Student: The target is an archaeal DUF91 domain-containing protein: MIKAKLIKHDRYVKELVSLIRPNYDSISTHIFLSNNKRVIGEIDIVAEKNGKIDVFEVKCSYRIYKARQQLRKIKKYLDKPINNFFFYCGSANLLHLINI

The starting nanobody is: QVKLQESGGGLVQPGGSLRLSCASSVPISSILFMGWYRQAPGKQRELVAGILNQQSTNYADSVKGRFTISRDDAKNTVFLQMNSLTTEDTAVYYCNAIAWDDDRYEDYWGQGTQVTVSS

Tutor: All structures and binding effects here come from computation rather than experiment.

Student: The first step is Phe33→Gln in the binder. Phe33 rests against target Leu94 and Leu95. What happens?

Tutor: The modelled interface improves, making this the current lead. Gln33 still touches Leu95 and adds a hydrogen bond to its backbone. An amide probably suits this strand because it can pair with an exposed backbone group, which phenylalanine cannot.

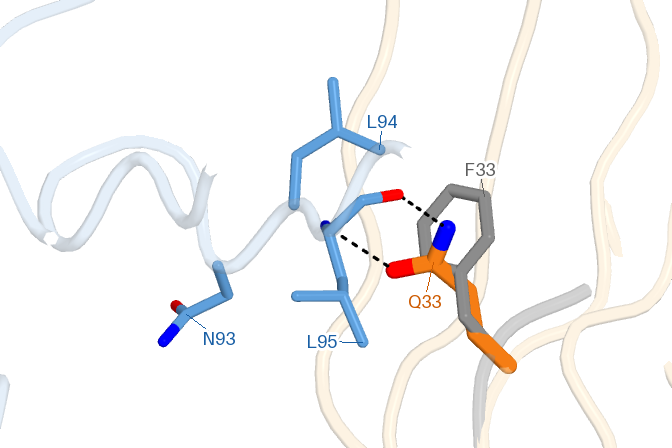
Phe33→Gln beside target Asn93, Leu94 and Leu95, with the old side chain gray, the new one orange and target residues blue. In every panel, a dashed line is a polar contact in that particular model; only those that persist from model to model count as bonds in the text.

Student: What about Asn53→Phe? Asn53 touches target Leu19.

Tutor: That replacement is predicted to impair binding and is dropped. Phe53 touches the same leucine, so the contacts don't explain the loss.

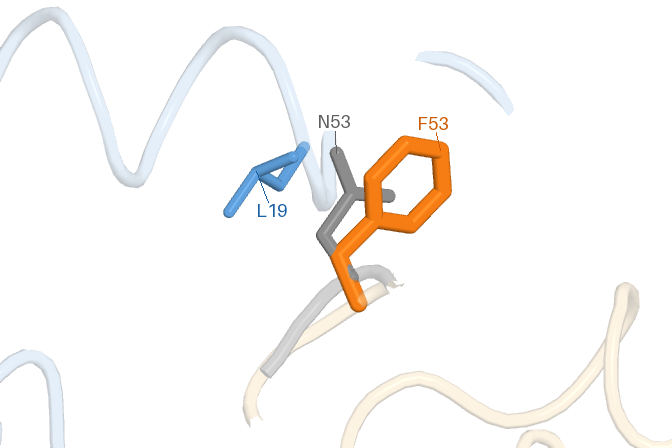
Asn53→Phe beside target Leu19.

Student: Binder Tyr105 lies against target Ile20, Tyr24 and Phe86, hydrogen-bonds to Asn23 and makes a backbone hydrogen bond to Asn84. What does Tyr105→Gln do?

Tutor: It is predicted to destabilize the complex greatly. Gln105 keeps the backbone bond and touches Asn84 and Phe86, but loses Ile20, Asn23 and Tyr24, and the binder shifts. The tyrosine, which stays, seems to bridge the target's helix and strand.

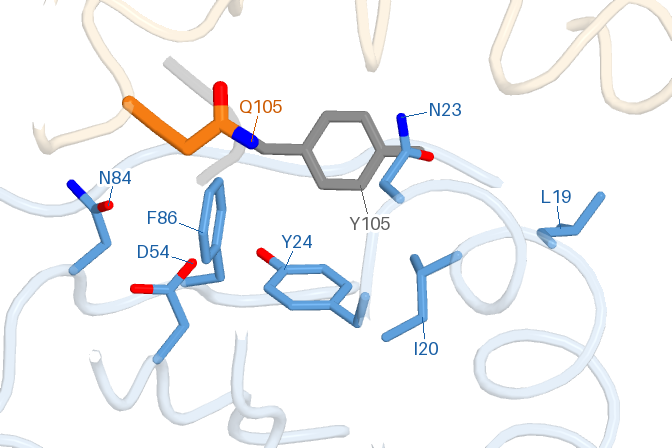
Tyr105→Gln among target Ile20, Asn23, Tyr24, Asn84 and Phe86.

Student: And Tyr105→Asp, at that same site?

Tutor: It is far less likely to bind, by the model, which finds no reliable placement for it. A short, charged side chain is probably a poor substitute for a ring among largely nonpolar neighbours.

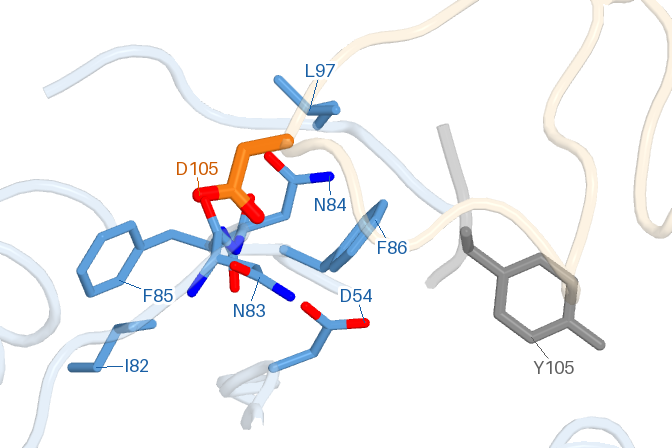
Tyr105→Asp, overlaid on the earlier pose, near target Asp54, Asn84 and Phe86.

Student: How about Gln33→Ile + Tyr105→Leu? Gln33 bonds to the backbone of target Leu95, and Tyr105 spans helix and strand.

Tutor: The modelled interface deteriorates sharply, and the current lead stands. No dependable pose emerges. Isoleucine's side chain cannot hydrogen-bond, and leucine lacks tyrosine's ring and hydroxyl, but their effects can't be separated.

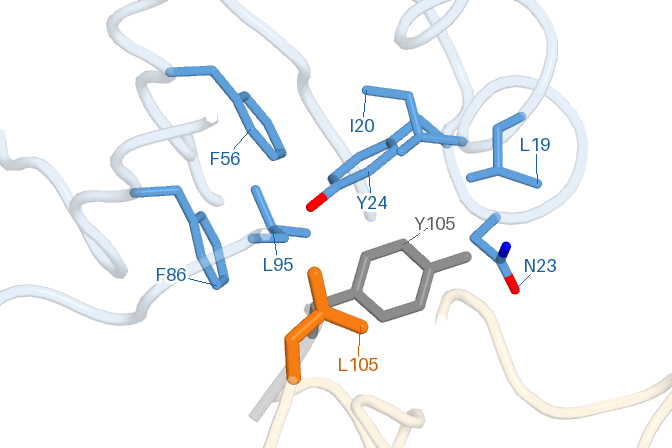
Tyr105→Leu near target Ile20, Asn23, Tyr24 and Phe86.

Student: What if Tyr105→His puts a different ring by target Ile20, Tyr24 and Phe86?

Tutor: That is predicted to diminish binding, so tyrosine remains. His105 keeps Tyr24, Phe86 and the Asn84 backbone bond, and hydrogen-bonds to target Tyr24 and Asp54, but loses Ile20 and Asn23. The penalty is milder than with glutamine or aspartate, suggesting that a smaller ring does part of the job.

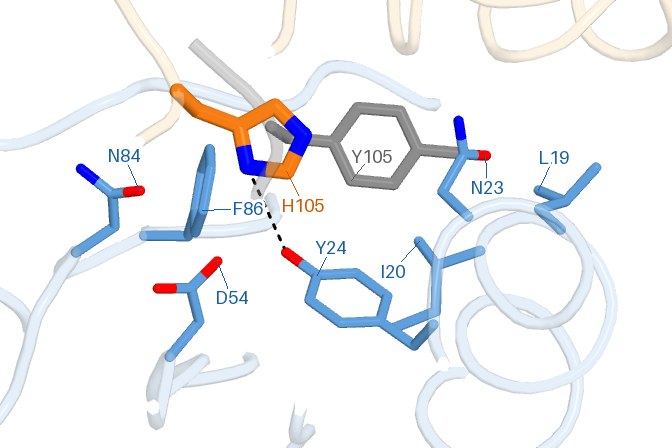
Tyr105→His among target Tyr24, Asp54, Asn84 and Phe86.

Student: Next comes Gln55→Ile + Trp100→Arg. Gln55 has no lasting partner, while Trp100 leans on target Asn23, Tyr24 and Lys49.

Tutor: The pair is predicted to boost binding and becomes the current lead. Ile55 reaches target Leu19, whereas Arg100 only grazes tryptophan's former partners and Asp54. Binder Leu32 also gains target Phe86 and Leu95. Added nonpolar packing may explain the gain, though neither replacement is tested alone.

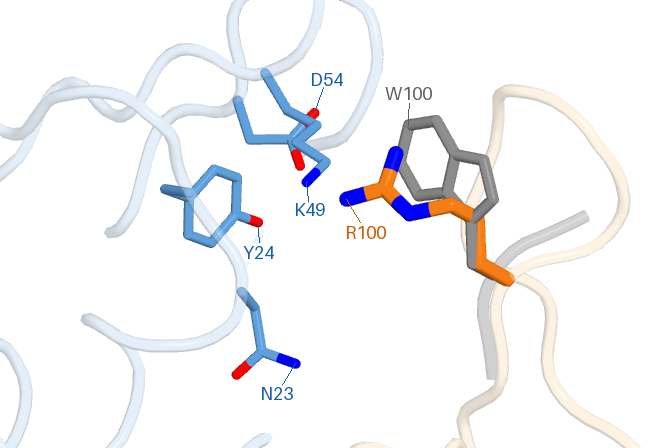
Trp100→Arg near target Asn23, Tyr24, Lys49 and Asp54, with the old binder overlaid on the new pose.

Student: Tyr105 now touches target Asn84 and Phe86, keeping its backbone bond. What follows from Tyr105→Ser?

Tutor: Binding is predicted to be severely impaired, so serine is discarded. The model cannot settle on a pose. Serine could form the same backbone bond, so the ring's packing is probably what is missed.

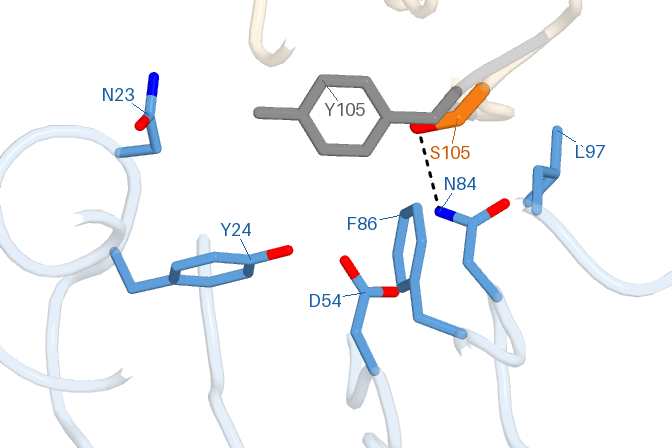
Tyr105→Ser near target Tyr24, Asn84 and Phe86.

Student: And Arg100→Ser, where arginine skims target Asn23, Tyr24, Lys49 and Asp54?

Tutor: Predicted binding is essentially unchanged, and Arg100 stays. Ser100 has no steady partner, while nearby binder Asp102 and Asp103 gain contacts and Arg104 and Asp107 lose some. The arginine apparently contributes little.

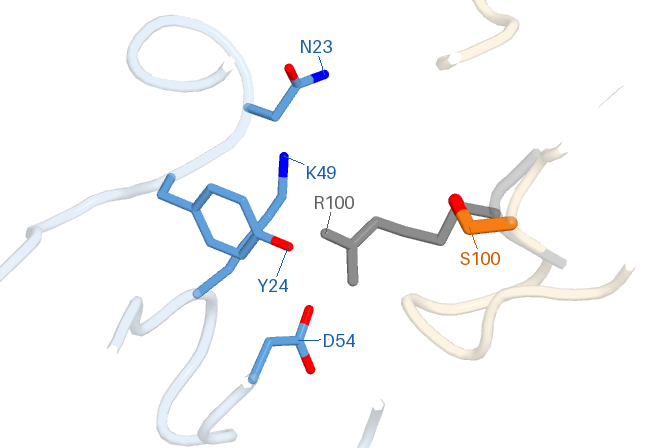
Arg100→Ser near target Asn23, Tyr24, Lys49 and Asp54.

Student: What of Leu52→Phe + Arg100→Tyr? Leu52 sits against target Leu19 and Leu95, and Arg100 has only those glancing contacts.

Tutor: Together they are predicted to destabilize the complex strongly, and neither is kept. Phe52 retains Leu19 but trades Leu95 for target Tyr88 and Asn93, while Tyr100 bonds to the backbone of target Asn23. Binder Leu32 loses Phe86 and Leu95. Either ring might be pushing the binder out of its better fit.

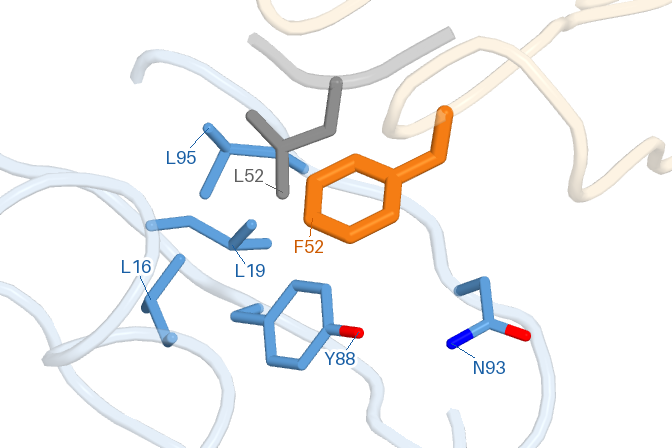
Leu52→Phe among target Leu19, Tyr88, Asn93 and Leu95.

Student: How does Gln33→Met fare, given glutamine's packing and hydrogen bond at target Leu95?

Tutor: The modelled interface deteriorates, so Gln33 remains. Met33 merely brushes target Leu94 and Leu95. It is similar in size but has no amide, which supports the idea that the hydrogen bond matters.

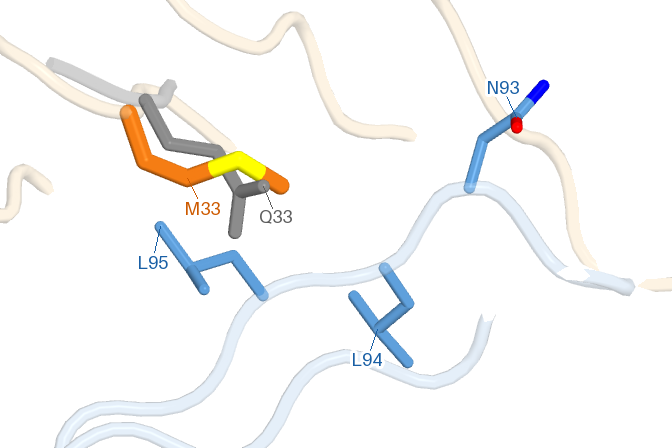
Gln33→Met beside target Asn93, Leu94 and Leu95.

Student: And Leu52→Ser, where leucine meets target Leu19 and Leu95?

Tutor: By the model, this variant is much less likely to bind, and it is set aside. Ser52 touches only Leu19, and binder Asn53, Ile55 and Ser56 all lose contacts with that residue. Leucine's nonpolar bulk may seat the whole loop against the helix.

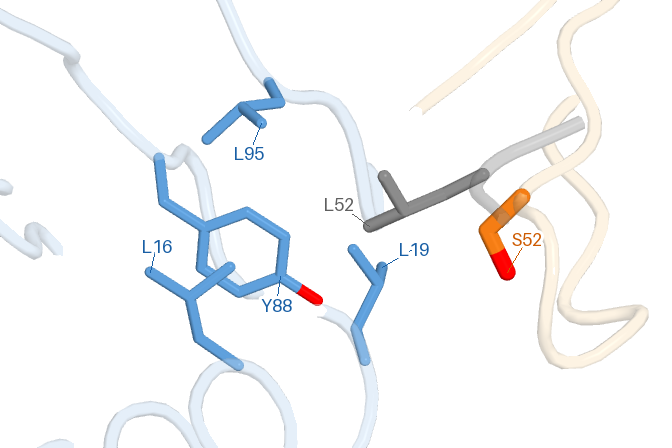
Leu52→Ser among target Leu16, Leu19, Tyr88 and Leu95.

Student: The next step is Leu32→Met + Gln33→Tyr. Leu32 contacts target Phe86 and Leu95, and Gln33 bonds to the latter's backbone.

Tutor: This is predicted to diminish binding, leaving the current lead in place. Met32 keeps both partners and adds target Asn23, but Tyr33 hardly reaches Leu94 and Leu95. The lost hydrogen bond is a plausible cause, though methionine may share the blame.

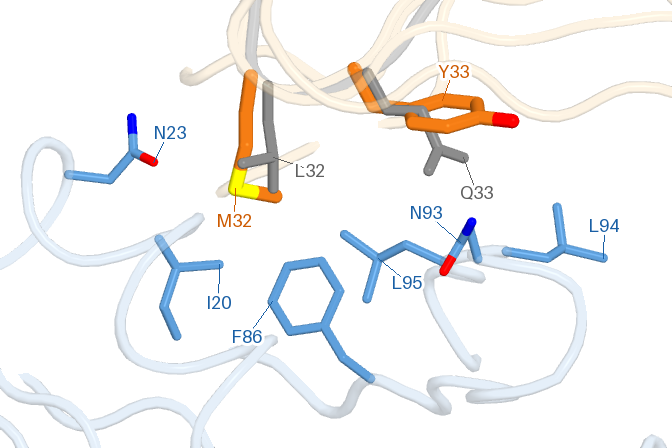
Leu32→Met + Gln33→Tyr near target Asn23, Phe86, Leu94 and Leu95.

Student: What about Asn53→His + Arg100→Lys? Asn53 now hydrogen-bonds to target Asn23 and the Leu19 backbone, while Arg100 still makes only light contact.

Tutor: The pair is predicted to impair binding and isn't carried forward. His53 keeps the Leu19 bond but loses Asn23, and Lys100 just grazes target Lys49. Asparagine's compact amide may serve both partners better, but this step doesn't isolate it.

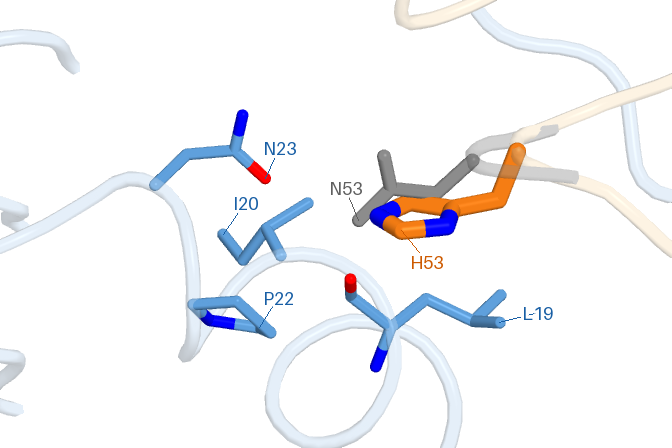
Asn53→His beside target Leu19, Ile20, Pro22 and Asn23.

Student: Binder Asn58 touches target Ala92 and Asn93 and bonds to the Asn93 backbone. What does Asn58→Gly do?

Tutor: It is predicted to stabilize the complex, and this becomes the current lead. Gly58 has only faint contact with target Ala92, Asn93 and Leu94, but the binder's framework residues Tyr37 and Leu47 now meet target His96, Tyr37 with a hydrogen bond. Removing the side chain probably lets the framework approach the strand.

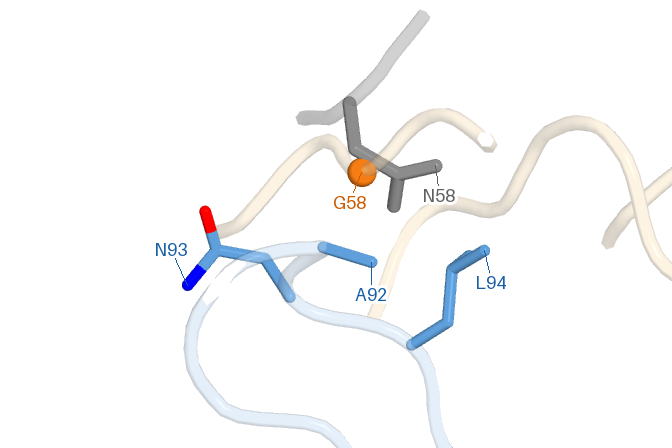
Asn58→Gly beside target Ala92, Asn93 and Leu94.

Student: And Gly58→Leu, starting from those faint contacts?

Tutor: The modelled interface deteriorates greatly, so glycine stays. Leu58 presses on target Asn93 and Leu94, and the framework's contacts with His96 vanish. Bulk here seems to prop the surfaces apart.

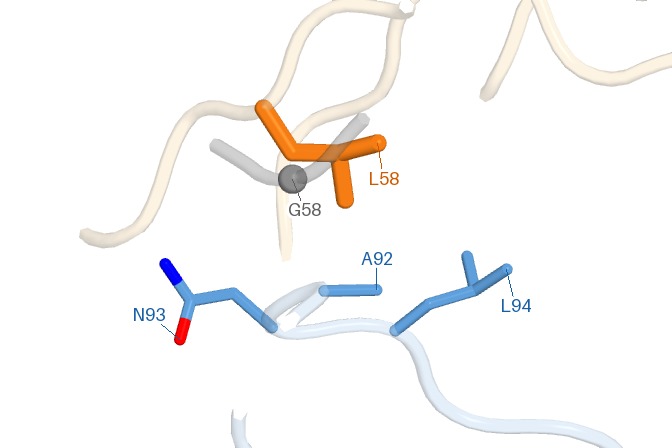
Gly58→Leu beside target Ala92, Asn93 and Leu94.

Student: What happens with Ser56→Val? Ser56 touches target Leu19.

Tutor: Predicted binding stays about level, and serine is retained. Val56 keeps Leu19 and adds target Asn93, apparently to little benefit.

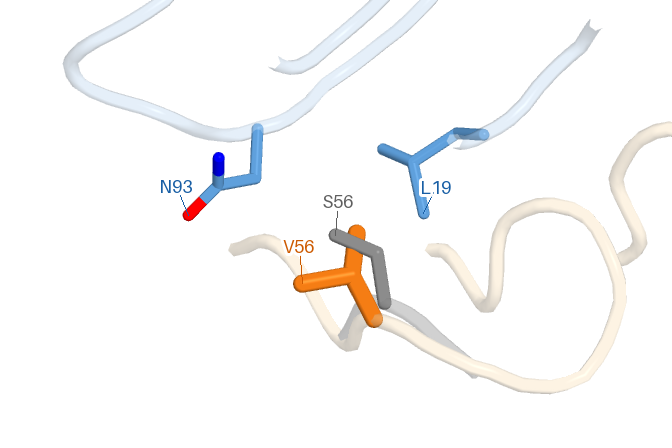
Ser56→Val beside target Leu19 and Asn93.

Student: Which design comes out best overall?

Tutor: The one carrying Phe33→Gln + Gln55→Ile + Asn58→Gly + Trp100→Arg. By the model, it is far more likely to bind than the starting nanobody, and its interface is confidently predicted.

Its sequence is: QVKLQESGGGLVQPGGSLRLSCASSVPISSILQMGWYRQAPGKQRELVAGILNQISTGYADSVKGRFTISRDDAKNTVFLQMNSLTTEDTAVYYCNAIARDDDRYEDYWGQGTQVTVSS

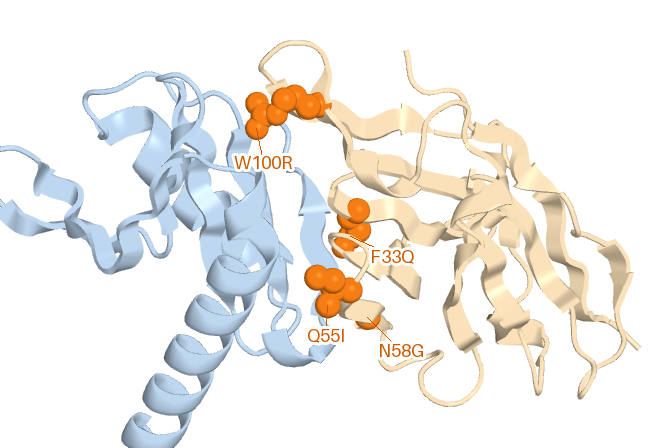
The final complex, with the target pale blue, the binder pale orange and side chains that differ from the start as orange spheres.

Student: So what does this target want from a binder?

Tutor: The predictions favor nonpolar cover for target Leu19, Phe86 and Leu95, supplied by binder Leu32, Leu52, Ile55 and the ring of Tyr105. Around that patch they favor amides that reach the target's backbone: Gln33 to Leu95, and Asn53 to Leu19, with a further bond to Asn23. Glycine is preferred at binder position 58, apparently leaving room for the framework to meet target His96. Binder Asp103 keeps a salt bridge to target Lys52, though no step tests it. Position 100 accepts arginine or serine, and position 56 serine or valine.

The predictions argue against replacing Tyr105, shrinking Leu52 to serine, putting phenylalanine at 53, trading the amide at 33 for a hydrophobic side chain, or adding bulk at 58.